This site poses a mixed chemical problem. Its strands and loops set tyrosines, prolines and a valine beside serines and charged arginines, so a binder has to cover greasy patches without leaving polar groups short of partners. The target is an Arm DNA-binding domain-containing protein from Burkholderiales, and the binder is an antibody Fv.

Target sequence: MSSRSLHRLNAVKVTKEVAPGYHADGGGLYLQISPSGSRSWIFRFTLAKRSREMGLGPLSAISLAEARSEAARCRKLLLNGVDPIDDRKTRVGHYCAKA

Starting design: VH: QVQLVQSGAEVKKPGSSVKVSCKASGYTFTSLAINWVRQAPGQGLEYLGIILPNLDQANYNEKFKGRVTITADKSTSTAYMELSSLRSEDTAVYYCARPKDDSSRKDYGLSVWGQGTMVTVSS VL: DVVMTQSPLSLPVTLGQPASISCRSSQSLLDDFGNTYLYWFQQRPGQSPRRLIYQASNRDSGVPDRFSGSGSGTDFTLKISRVEAEDVGVYYCMQQRQLPYTFGQGTKLEIK

A model of the two together, with the target as the first chain:
Amino acid sequence: MSSRSLHRLNAVKVTKEVAPGYHADGGGLYLQISPSGSRSWIFRFTLAKRSREMGLGPLSAISLAEARSEAARCRKLLLNGVDPIDDRKTRVGHYCAKA
Amino acid sequence: QVQLVQSGAEVKKPGSSVKVSCKASGYTFTSLAINWVRQAPGQGLEYLGIILPNLDQANYNEKFKGRVTITADKSTSTAYMELSSLRSEDTAVYYCARPKDDSSRKDYGLSVWGQGTMVTVSS
Amino acid sequence: DVVMTQSPLSLPVTLGQPASISCRSSQSLLDDFGNTYLYWFQQRPGQSPRRLIYQASNRDSGVPDRFSGSGSGTDFTLKISRVEAEDVGVYYCMQQRQLPYTFGQGTKLEIK
Repeated sequence: MSSRSLHRLNAVKVTKEVAPGYHADGGGLYLQISPSGSRSWIFRFTLAKRSREMGLGPLSAISLAEARSEAARCRKLLLNGVDPIDDRKTRVGHYCAKA
Repeated sequence: QVQLVQSGAEVKKPGSSVKVSCKASGYTFTSLAINWVRQAPGQGLEYLGIILPNLDQANYNEKFKGRVTITADKSTSTAYMELSSLRSEDTAVYYCARPKDDSSRKDYGLSVWGQGTMVTVSS
Repeated sequence: DVVMTQSPLSLPVTLGQPASISCRSSQSLLDDFGNTYLYWFQQRPGQSPRRLIYQASNRDSGVPDRFSGSGSGTDFTLKISRVEAEDVGVYYCMQQRQLPYTFGQGTKLEIK
């Protein structure tokens, strides 16, 4: 974790930002604002020298704090060589005893 | 058909205000941002600001801070740009524009333009 | 603000010959996702601007294939492979990497 490159967003920015595009929070987490103003969380990472991205859900359902927790979980998976996209498919397809 | 139809030409005195309208049709007004751009006679294009009609949230070019206000009326599918404390330098054609309705959510350009509204500021 | 610089500002061209317009930004227009927020517009005399190219290299629908865009980062080019009479007008590059969006000064293309 790089403390200087994390948590660049805040509650005001996630609700008040108007510019379409990708707004970085750090650590691979982005708020995506569509041309209509819809707001979605995106996690971007590099694995096997390829950039990949996964959607974490809309702001309407997933808070900034929740998105950060999921991004942190994904970063830990990457440290262990696990693709977060593949991990999510496995968890959905089996009884994952998560709290 | 998608259209942005603007209000007619205006002649204004220095120190007054102008409010230009931009009526949208042929799409869901709240689904896309509306941008405002101006062009002085014989000059280039200059960006004024943007509004997200679904959120009623706007951002303005700092150059015009305190003088420009951009609003939207969802009930009439109309965006407005108001410029106050007019000067002769504000003489320009004022355009509204929106991005293409692109499901990829990556086309942020200004693909649909209004016909323009000439605002002349003279004493 | 991101400064956009076009060259040349005036471009006389013989019908049927190629034309090339350069645009340079003061900052990279590339995001972390590979998007390049550079757009090209054509403005014919007396008309509203018309978008030609989005995301540096993609032609808008209805734009003839003689128009092409290239470049990345800070250095961009619009090319017209064979200039036609209808291509007369002013061409602008624009960035949408960050607000306020900014335009180049314009390049006036004329038939000589």

Every structure and binding verdict here comes from computation rather than experiment. Residues are numbered sequentially along each chain, not by an antibody scheme. Each step applies one or more swaps to the working design, meaning the best so far, and is compared with it.

## Step 1: Heavy-chain 33, 52 and 54

Do heavy-chain p.Ala33Pro, p.Leu52Asn and p.Asn54Trp reduce affinity for the target?

Prediction: Yes, sharply. No reliable pose emerges. Beforehand, binder Ala33 and Asn54 hydrogen-bond to the target backbone at Pro35 and Ser36, while Leu52 rests on target Val18 and Gly37. Proline lacks a backbone NH, making it one plausible culprit.

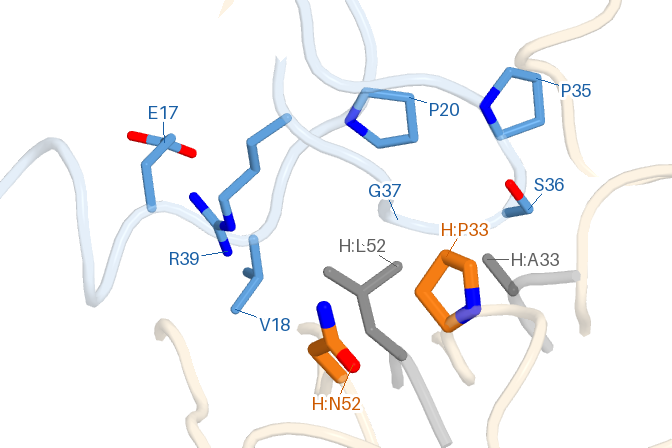
Heavy-chain p.Leu52Asn and p.Ala33Pro near target Val18 and Pro35, with old side chains gray, new ones orange and target residues blue. Dashes in these pictures mark polar contacts in a single prediction; the discussion ignores those that don't recur across predictions.

## Step 2: Light-chain 37

Is light-chain p.Tyr37Phe better, worse or equivalent?

Prediction: Equivalent, so the tyrosine stays. It only grazes target Gly21 and Tyr22, and phenylalanine makes no lasting contact. Heavy-chain Pro99 also slips off target Pro35, apparently at little cost.

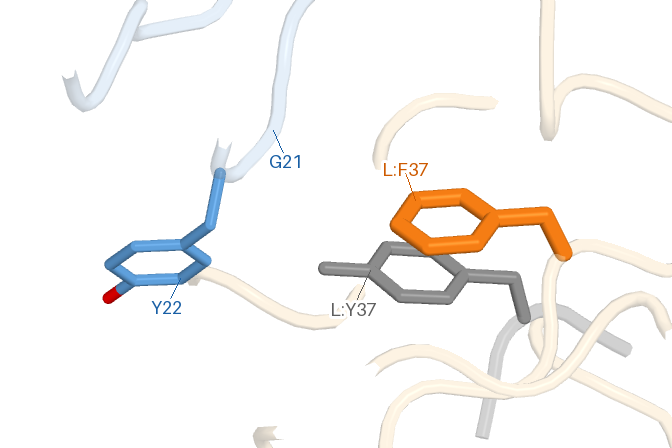
Light-chain p.Tyr37Phe beside target Gly21 and Tyr22.

## Step 3: Light-chain 99

Will the target be bound less tightly after light-chain p.Leu99Gly?

Prediction: Yes, less tightly. Leucine covers target Ala19, and without it the pose is uncertain. Glycine probably forfeits that hydrophobic contact and may loosen the loop.

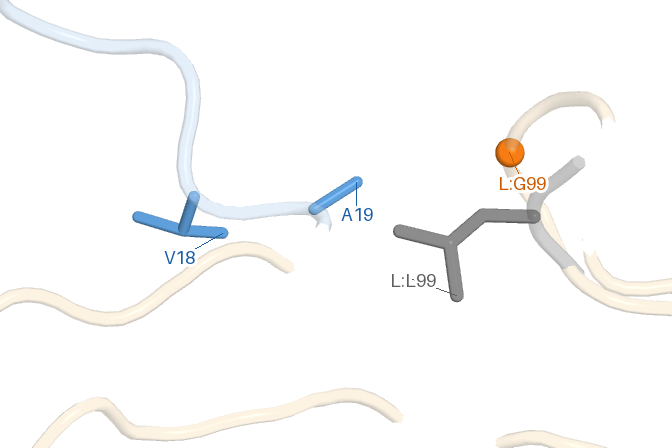
Light-chain p.Leu99Gly beside target Val18 and Ala19.

## Step 4: Heavy-chain 31

What happens to binding with heavy-chain p.Ser31Thr?

Prediction: It likely stays put. Serine brushes target Pro35 and Ser36, threonine only Ser36. The added methyl seems to find nothing useful, and serine remains.

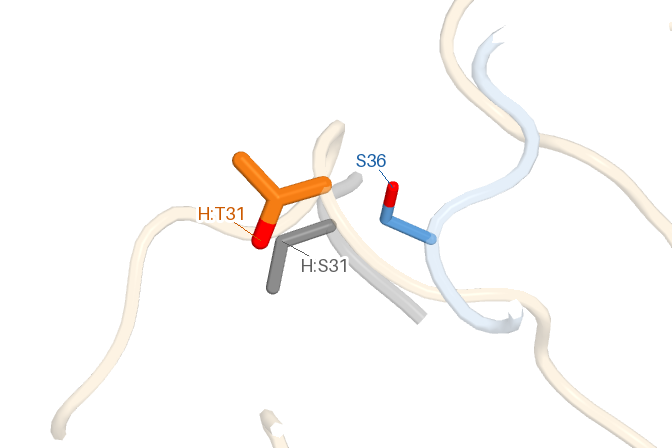
Heavy-chain p.Ser31Thr beside target Ser36.

## Step 5: Heavy-chain 52, light-chain 33

Is heavy-chain p.Leu52Met with light-chain p.Phe33Trp an improvement or a regression?

Prediction: A large regression. The phenylalanine nestles among target Tyr22, Tyr30, Ile42, Arg44 and Glu53, and the leucine against Val18 and Gly37. Both replacements are hydrophobic, so shape may be the trouble, but there is no dependable pose to check.

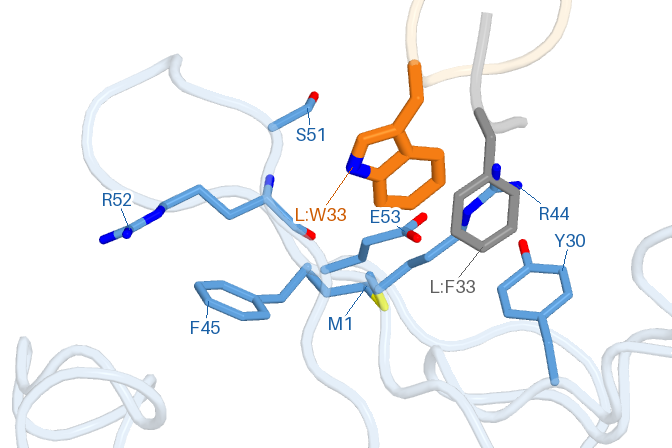
Light-chain p.Phe33Trp near target Tyr30, Arg44 and Glu53.

## Step 6: Heavy-chain 105

Does heavy-chain p.Arg105Pro reduce affinity?

Prediction: No, it raises it greatly, and the swap is kept. Arginine lies against target Ser34, whereas proline meets target Tyr22. Proline rings pair well with aromatics, and this one may also stiffen the loop. Meanwhile, heavy-chain Ala33 gains packing against target Pro35, and heavy-chain Tyr108 leaves target Gly21.

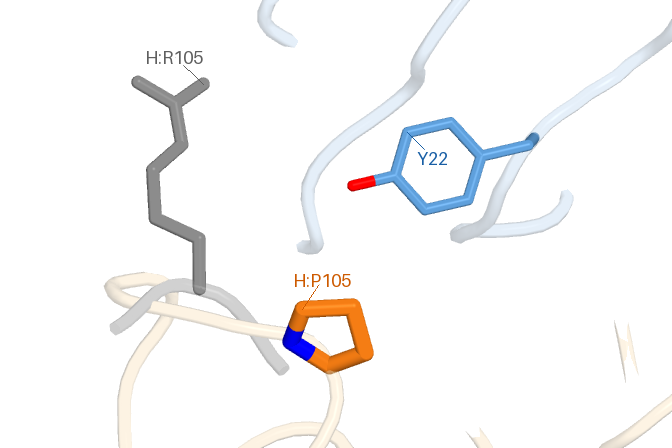
Heavy-chain p.Arg105Pro beside target Tyr22, with the old binder overlaid on the new pose.

## Step 7: Heavy-chain 52, light-chain 101

Does heavy-chain p.Leu52Val with light-chain p.Tyr101Ile make a better, worse or equivalent binder?

Prediction: A worse binder. The shorter valine still reaches target Val18 but misses Gly37, and isoleucine loses the tyrosine's faint touch on target Pro20. Either loss could contribute.

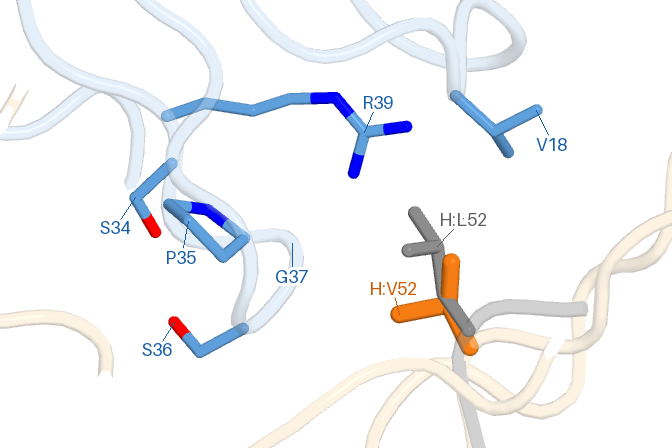
Heavy-chain p.Leu52Val near target Val18 and Gly37.

## Step 8: Heavy-chain 55, 105 and 108

Will the target be held less tightly after heavy-chain p.Leu55Asp, p.Pro105Trp and p.Tyr108Val?

Prediction: Yes, less tightly. Aspartate trades packing on target Gly37 for a salt bridge with Arg39, and tryptophan adds target Gly21 and Gln32 to Tyr22. Valine, though, keeps only target Pro20, giving up Ser34 and Pro35. Heavy-chain Gln57 also loses its hydrogen bond to Arg39, and heavy-chain Ala33 its packing on Pro35. The losses appear to outweigh the gains.

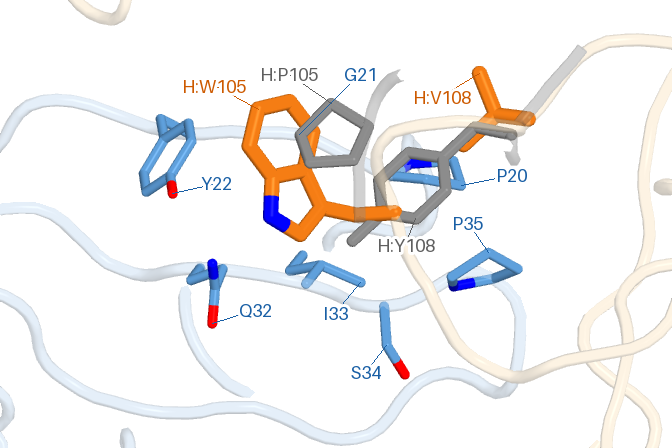
Heavy-chain p.Tyr108Val and p.Pro105Trp near target Pro20, Tyr22 and Pro35.

## Step 9: Light-chain 32 and 101

What happens to binding with light-chain p.Asp32Gly and p.Tyr101Leu?

Prediction: It likely drops steeply. The variant cannot be placed with confidence. The aspartate hydrogen-bonds to target Tyr30 and, through its backbone, Arg44, while the tyrosine merely skims target Pro20. Losing the aspartate is thus the likelier cause.

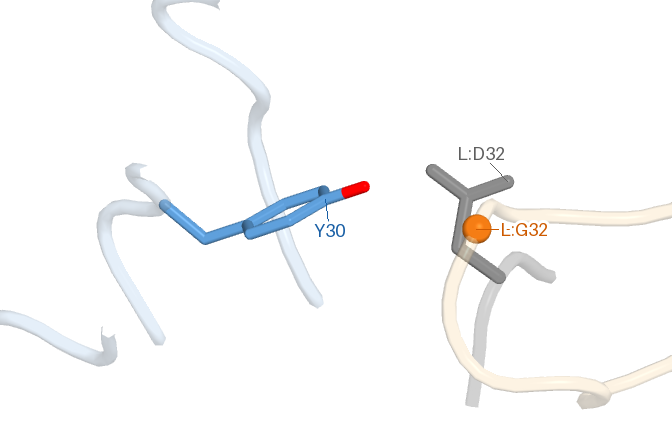
Light-chain p.Asp32Gly beside target Tyr30.

## Step 10: Heavy-chain 31 and 52

Are heavy-chain p.Ser31Asn and p.Leu52Asn an improvement or a regression?

Prediction: A large regression, with no trustworthy pose. The serine is peripheral, so suspicion falls on putting a polar amide where leucine covers target Val18 and Gly37.

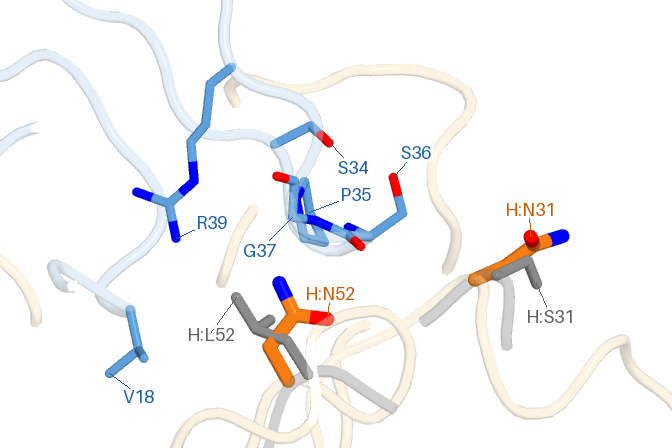
Heavy-chain p.Leu52Asn and p.Ser31Asn near target Val18, Ser36 and Gly37.

## Step 11: Heavy-chain 57 and 108

Do heavy-chain p.Gln57Leu and p.Tyr108Trp reduce affinity?

Prediction: No, they raise it, and both join the working design. Leucine gives up hydrogen bonds to target Arg39 and the Thr15 backbone to lean on Lys16. Tryptophan keeps target Pro20, Ser34 and Pro35 and adds Gly21, Gln32 and Ile33. Its broader ring plausibly helps, though neither swap is tested alone.

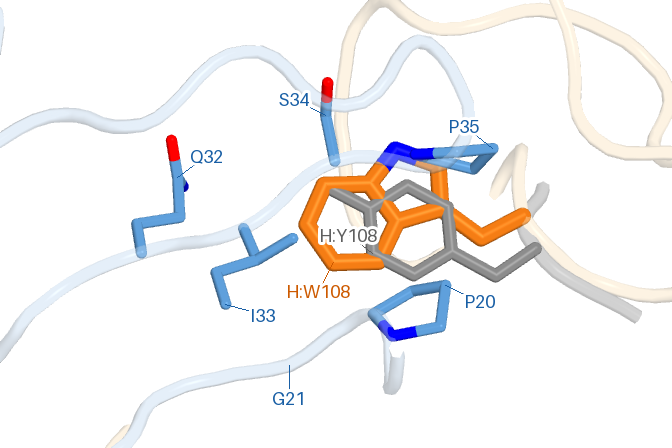
Heavy-chain p.Tyr108Trp near target Pro20, Gln32 and Pro35.

## Step 12: Heavy-chain 55, light-chain 33

Is heavy-chain p.Leu55Asp with light-chain p.Phe33Leu better, worse or equivalent?

Prediction: Much worse. Aspartate loses the packing on target Gly37, this time without a salt bridge, and the new leucine misses target Ile42 and Glu53. Heavy-chain Asp102 also loses hydrogen bonds to target Ser34 and the Ser36 backbone. New contacts around target Pro35 and Ser36 apparently cannot compensate.

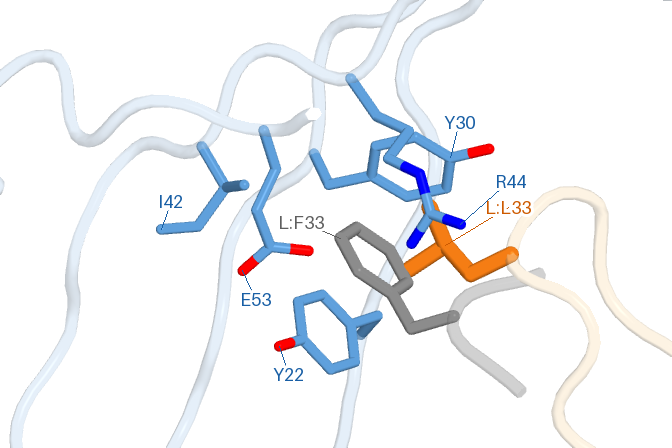
Light-chain p.Phe33Leu near target Tyr30, Ile42 and Glu53.

## Step 13: Heavy-chain 33 and 108, light-chain 33

Will binding be less tight after heavy-chain p.Ala33Lys and p.Trp108Ser plus light-chain p.Phe33Asn?

Prediction: Yes, far less tight. No pose is convincing. Small polar groups replace the rings covering target Pro20 and Tyr30, and lysine may crowd target Pro35, where alanine fits.

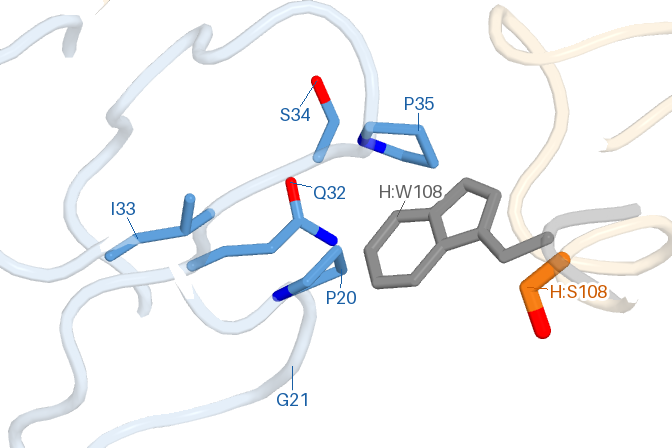
Heavy-chain p.Trp108Ser near target Pro20 and Pro35, with the variant overlaid on the earlier pose.

## Step 14: Heavy-chain 54, light-chain 33

What happens to binding with heavy-chain p.Asn54His and light-chain p.Phe33Tyr?

Prediction: It likely falls a long way. By now the asparagine hardly meets target Ser36. Tyrosine's hydroxyl may not fit the phenylalanine's niche around target Ile42, but with the pose unresolved, histidine cannot be cleared.

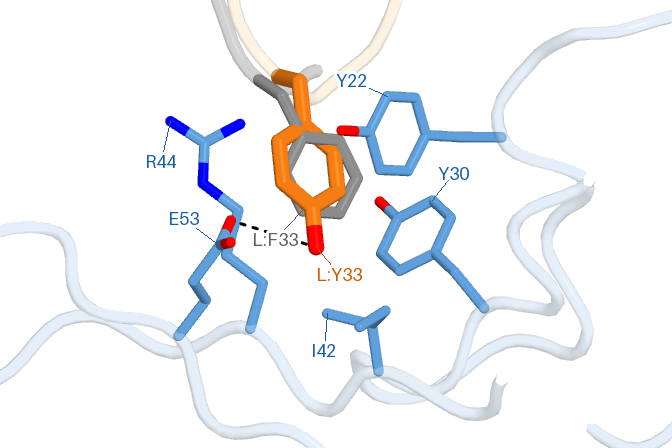
Light-chain p.Phe33Tyr near target Tyr22, Tyr30 and Ile42.

## Step 15: Heavy-chain 33, light-chain 32 and 33

Is heavy-chain p.Ala33Lys with light-chain p.Asp32Gln and p.Phe33Tyr an improvement or a regression?

Prediction: A large regression. All three swaps enlarge residues already lying against target Pro35 or Tyr30. Crowding is a reasonable guess, though no firm pose supports it.

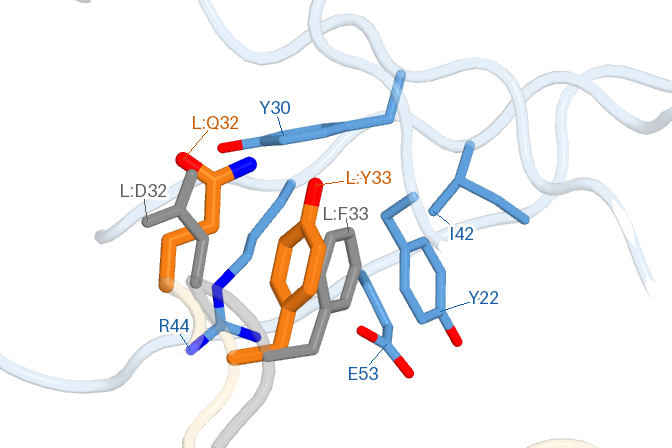
Light-chain p.Phe33Tyr and p.Asp32Gln near target Tyr30 and Arg44, with the variant overlaid on the earlier pose.

## Step 16: Heavy-chain 105, light-chain 33 and 35

Do heavy-chain p.Pro105Gln and light-chain p.Phe33Trp and p.Asn35Ile reduce affinity?

Prediction: Yes, greatly. Glutamine loses proline's hold on target Tyr22, although isoleucine packs there more than asparagine does. Tryptophan retains the phenylalanine's partners and adds a backbone hydrogen bond to target Arg44. Among other shifts, heavy-chain Asp102 loses its bond to target Ser34. These mixed changes do not fully explain the drop.

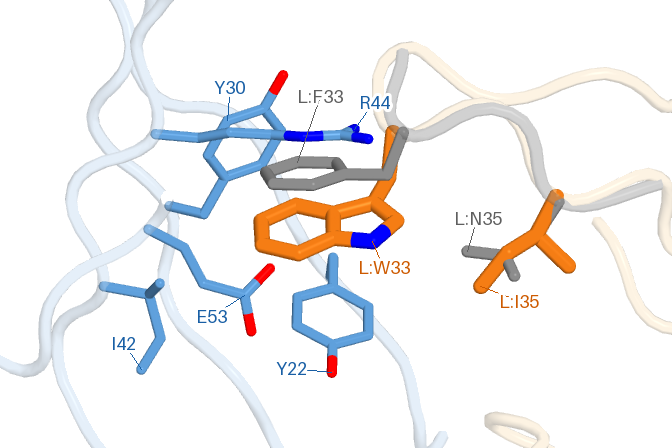
Light-chain p.Phe33Trp and p.Asn35Ile near target Tyr22 and Arg44, with the old binder overlaid on the new pose.

## Step 17: Heavy-chain 33, 56 and 58

Do heavy-chain p.Ala33Asn, p.Asp56Gly and p.Ala58Thr make a better, worse or equivalent binder?

Prediction: A better binder, and all three carry forward. Their own contacts do not say why: asparagine preserves alanine's backbone bond and packing with target Pro35, position 56 has no steady partner, and position 58 still grazes target Val18. A loop may resettle, since heavy-chain Leu52 gains target Gly37 and Leu57 gains Val18, while heavy-chain Ile50 and Leu55 lose contacts.

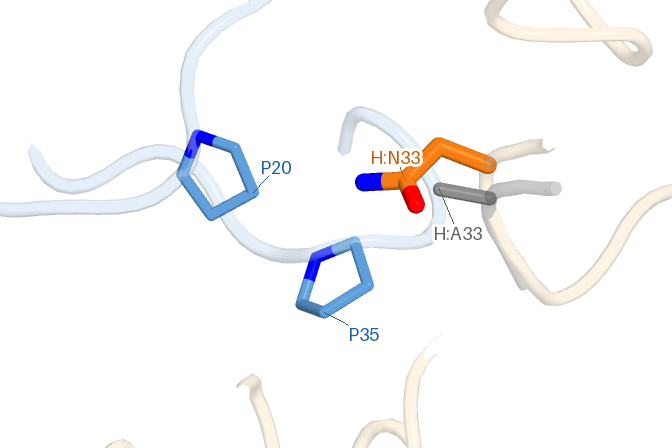
Heavy-chain p.Ala33Asn beside target Pro20 and Pro35.

## Step 18: Heavy-chain 52 and 102, light-chain 99

Will the target be bound less tightly after heavy-chain p.Leu52Phe and p.Asp102Ser plus light-chain p.Leu99Tyr?

Prediction: Yes, far less tightly. Phenylalanine adds contact with target Pro35 and Ser36, and tyrosine shifts from target Ala19 to Val18. Serine, however, loses all of the aspartate's hydrogen bonds to target Ser34 and Ser36, which extra packing may be unable to replace.

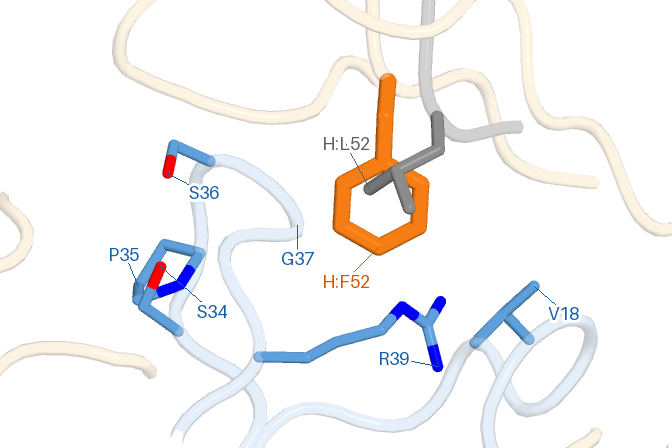
Heavy-chain p.Leu52Phe near target Val18, Pro35 and Gly37.

## What this target wants

The best design comes from step 17 and is predicted to bind far better than the start, with a confidently modelled interface. It carries heavy-chain p.Ala33Asn, p.Asp56Gly, p.Gln57Leu, p.Ala58Thr, p.Arg105Pro and p.Tyr108Trp.

Final design: VH: QVQLVQSGAEVKKPGSSVKVSCKASGYTFTSLNINWVRQAPGQGLEYLGIILPNLGLTNYNEKFKGRVTITADKSTSTAYMELSSLRSEDTAVYYCARPKDDSSPKDWGLSVWGQGTMVTVSS VL: DVVMTQSPLSLPVTLGQPASISCRSSQSLLDDFGNTYLYWFQQRPGQSPRRLIYQASNRDSGVPDRFSGSGSGTDFTLKISRVEAEDVGVYYCMQQRQLPYTFGQGTKLEIK

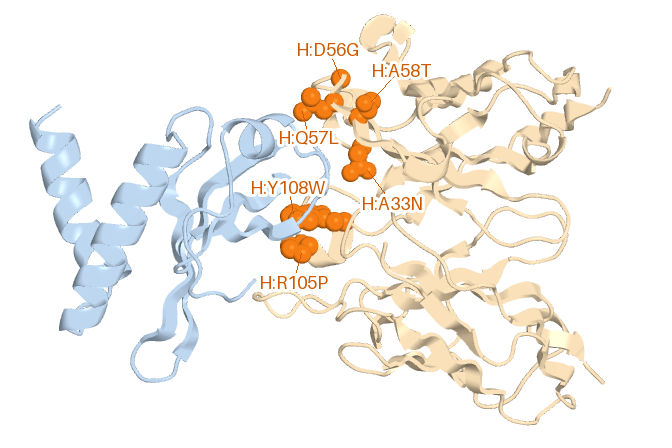
The whole final complex, with the target pale blue, the binder pale orange and side chains that differ from the start as orange spheres.

On the heavy chain, the predictions favor proline at 105 against target Tyr22, the only gain traced to a single swap. They also favor a broad aromatic at 108 spanning target Pro20 and Pro35, and leucines at 52 and 57 around target Val18. Polar contacts complement this packing: heavy-chain Asp102 pairs with target Ser34 and Ser36, and a compact residue at heavy-chain 33 bonds backbone to backbone with target Pro35.

On the light chain, they favor keeping Asp32 against target Tyr30 and Arg44, Phe33 among the target's tyrosines and Ile42, and Leu99 over target Ala19.

They disfavor glycine at light-chain 99 and every tested replacement of light-chain Phe33 or heavy-chain Leu52, even similar ones. Proline or lysine at heavy-chain 33 and aspartate at heavy-chain 55 also look best avoided. Apart from that glycine, these warnings come from combined swaps, so individual blame is uncertain. Conservative swaps at the fringe, heavy-chain 31 and light-chain 37, leave predicted binding about where it is.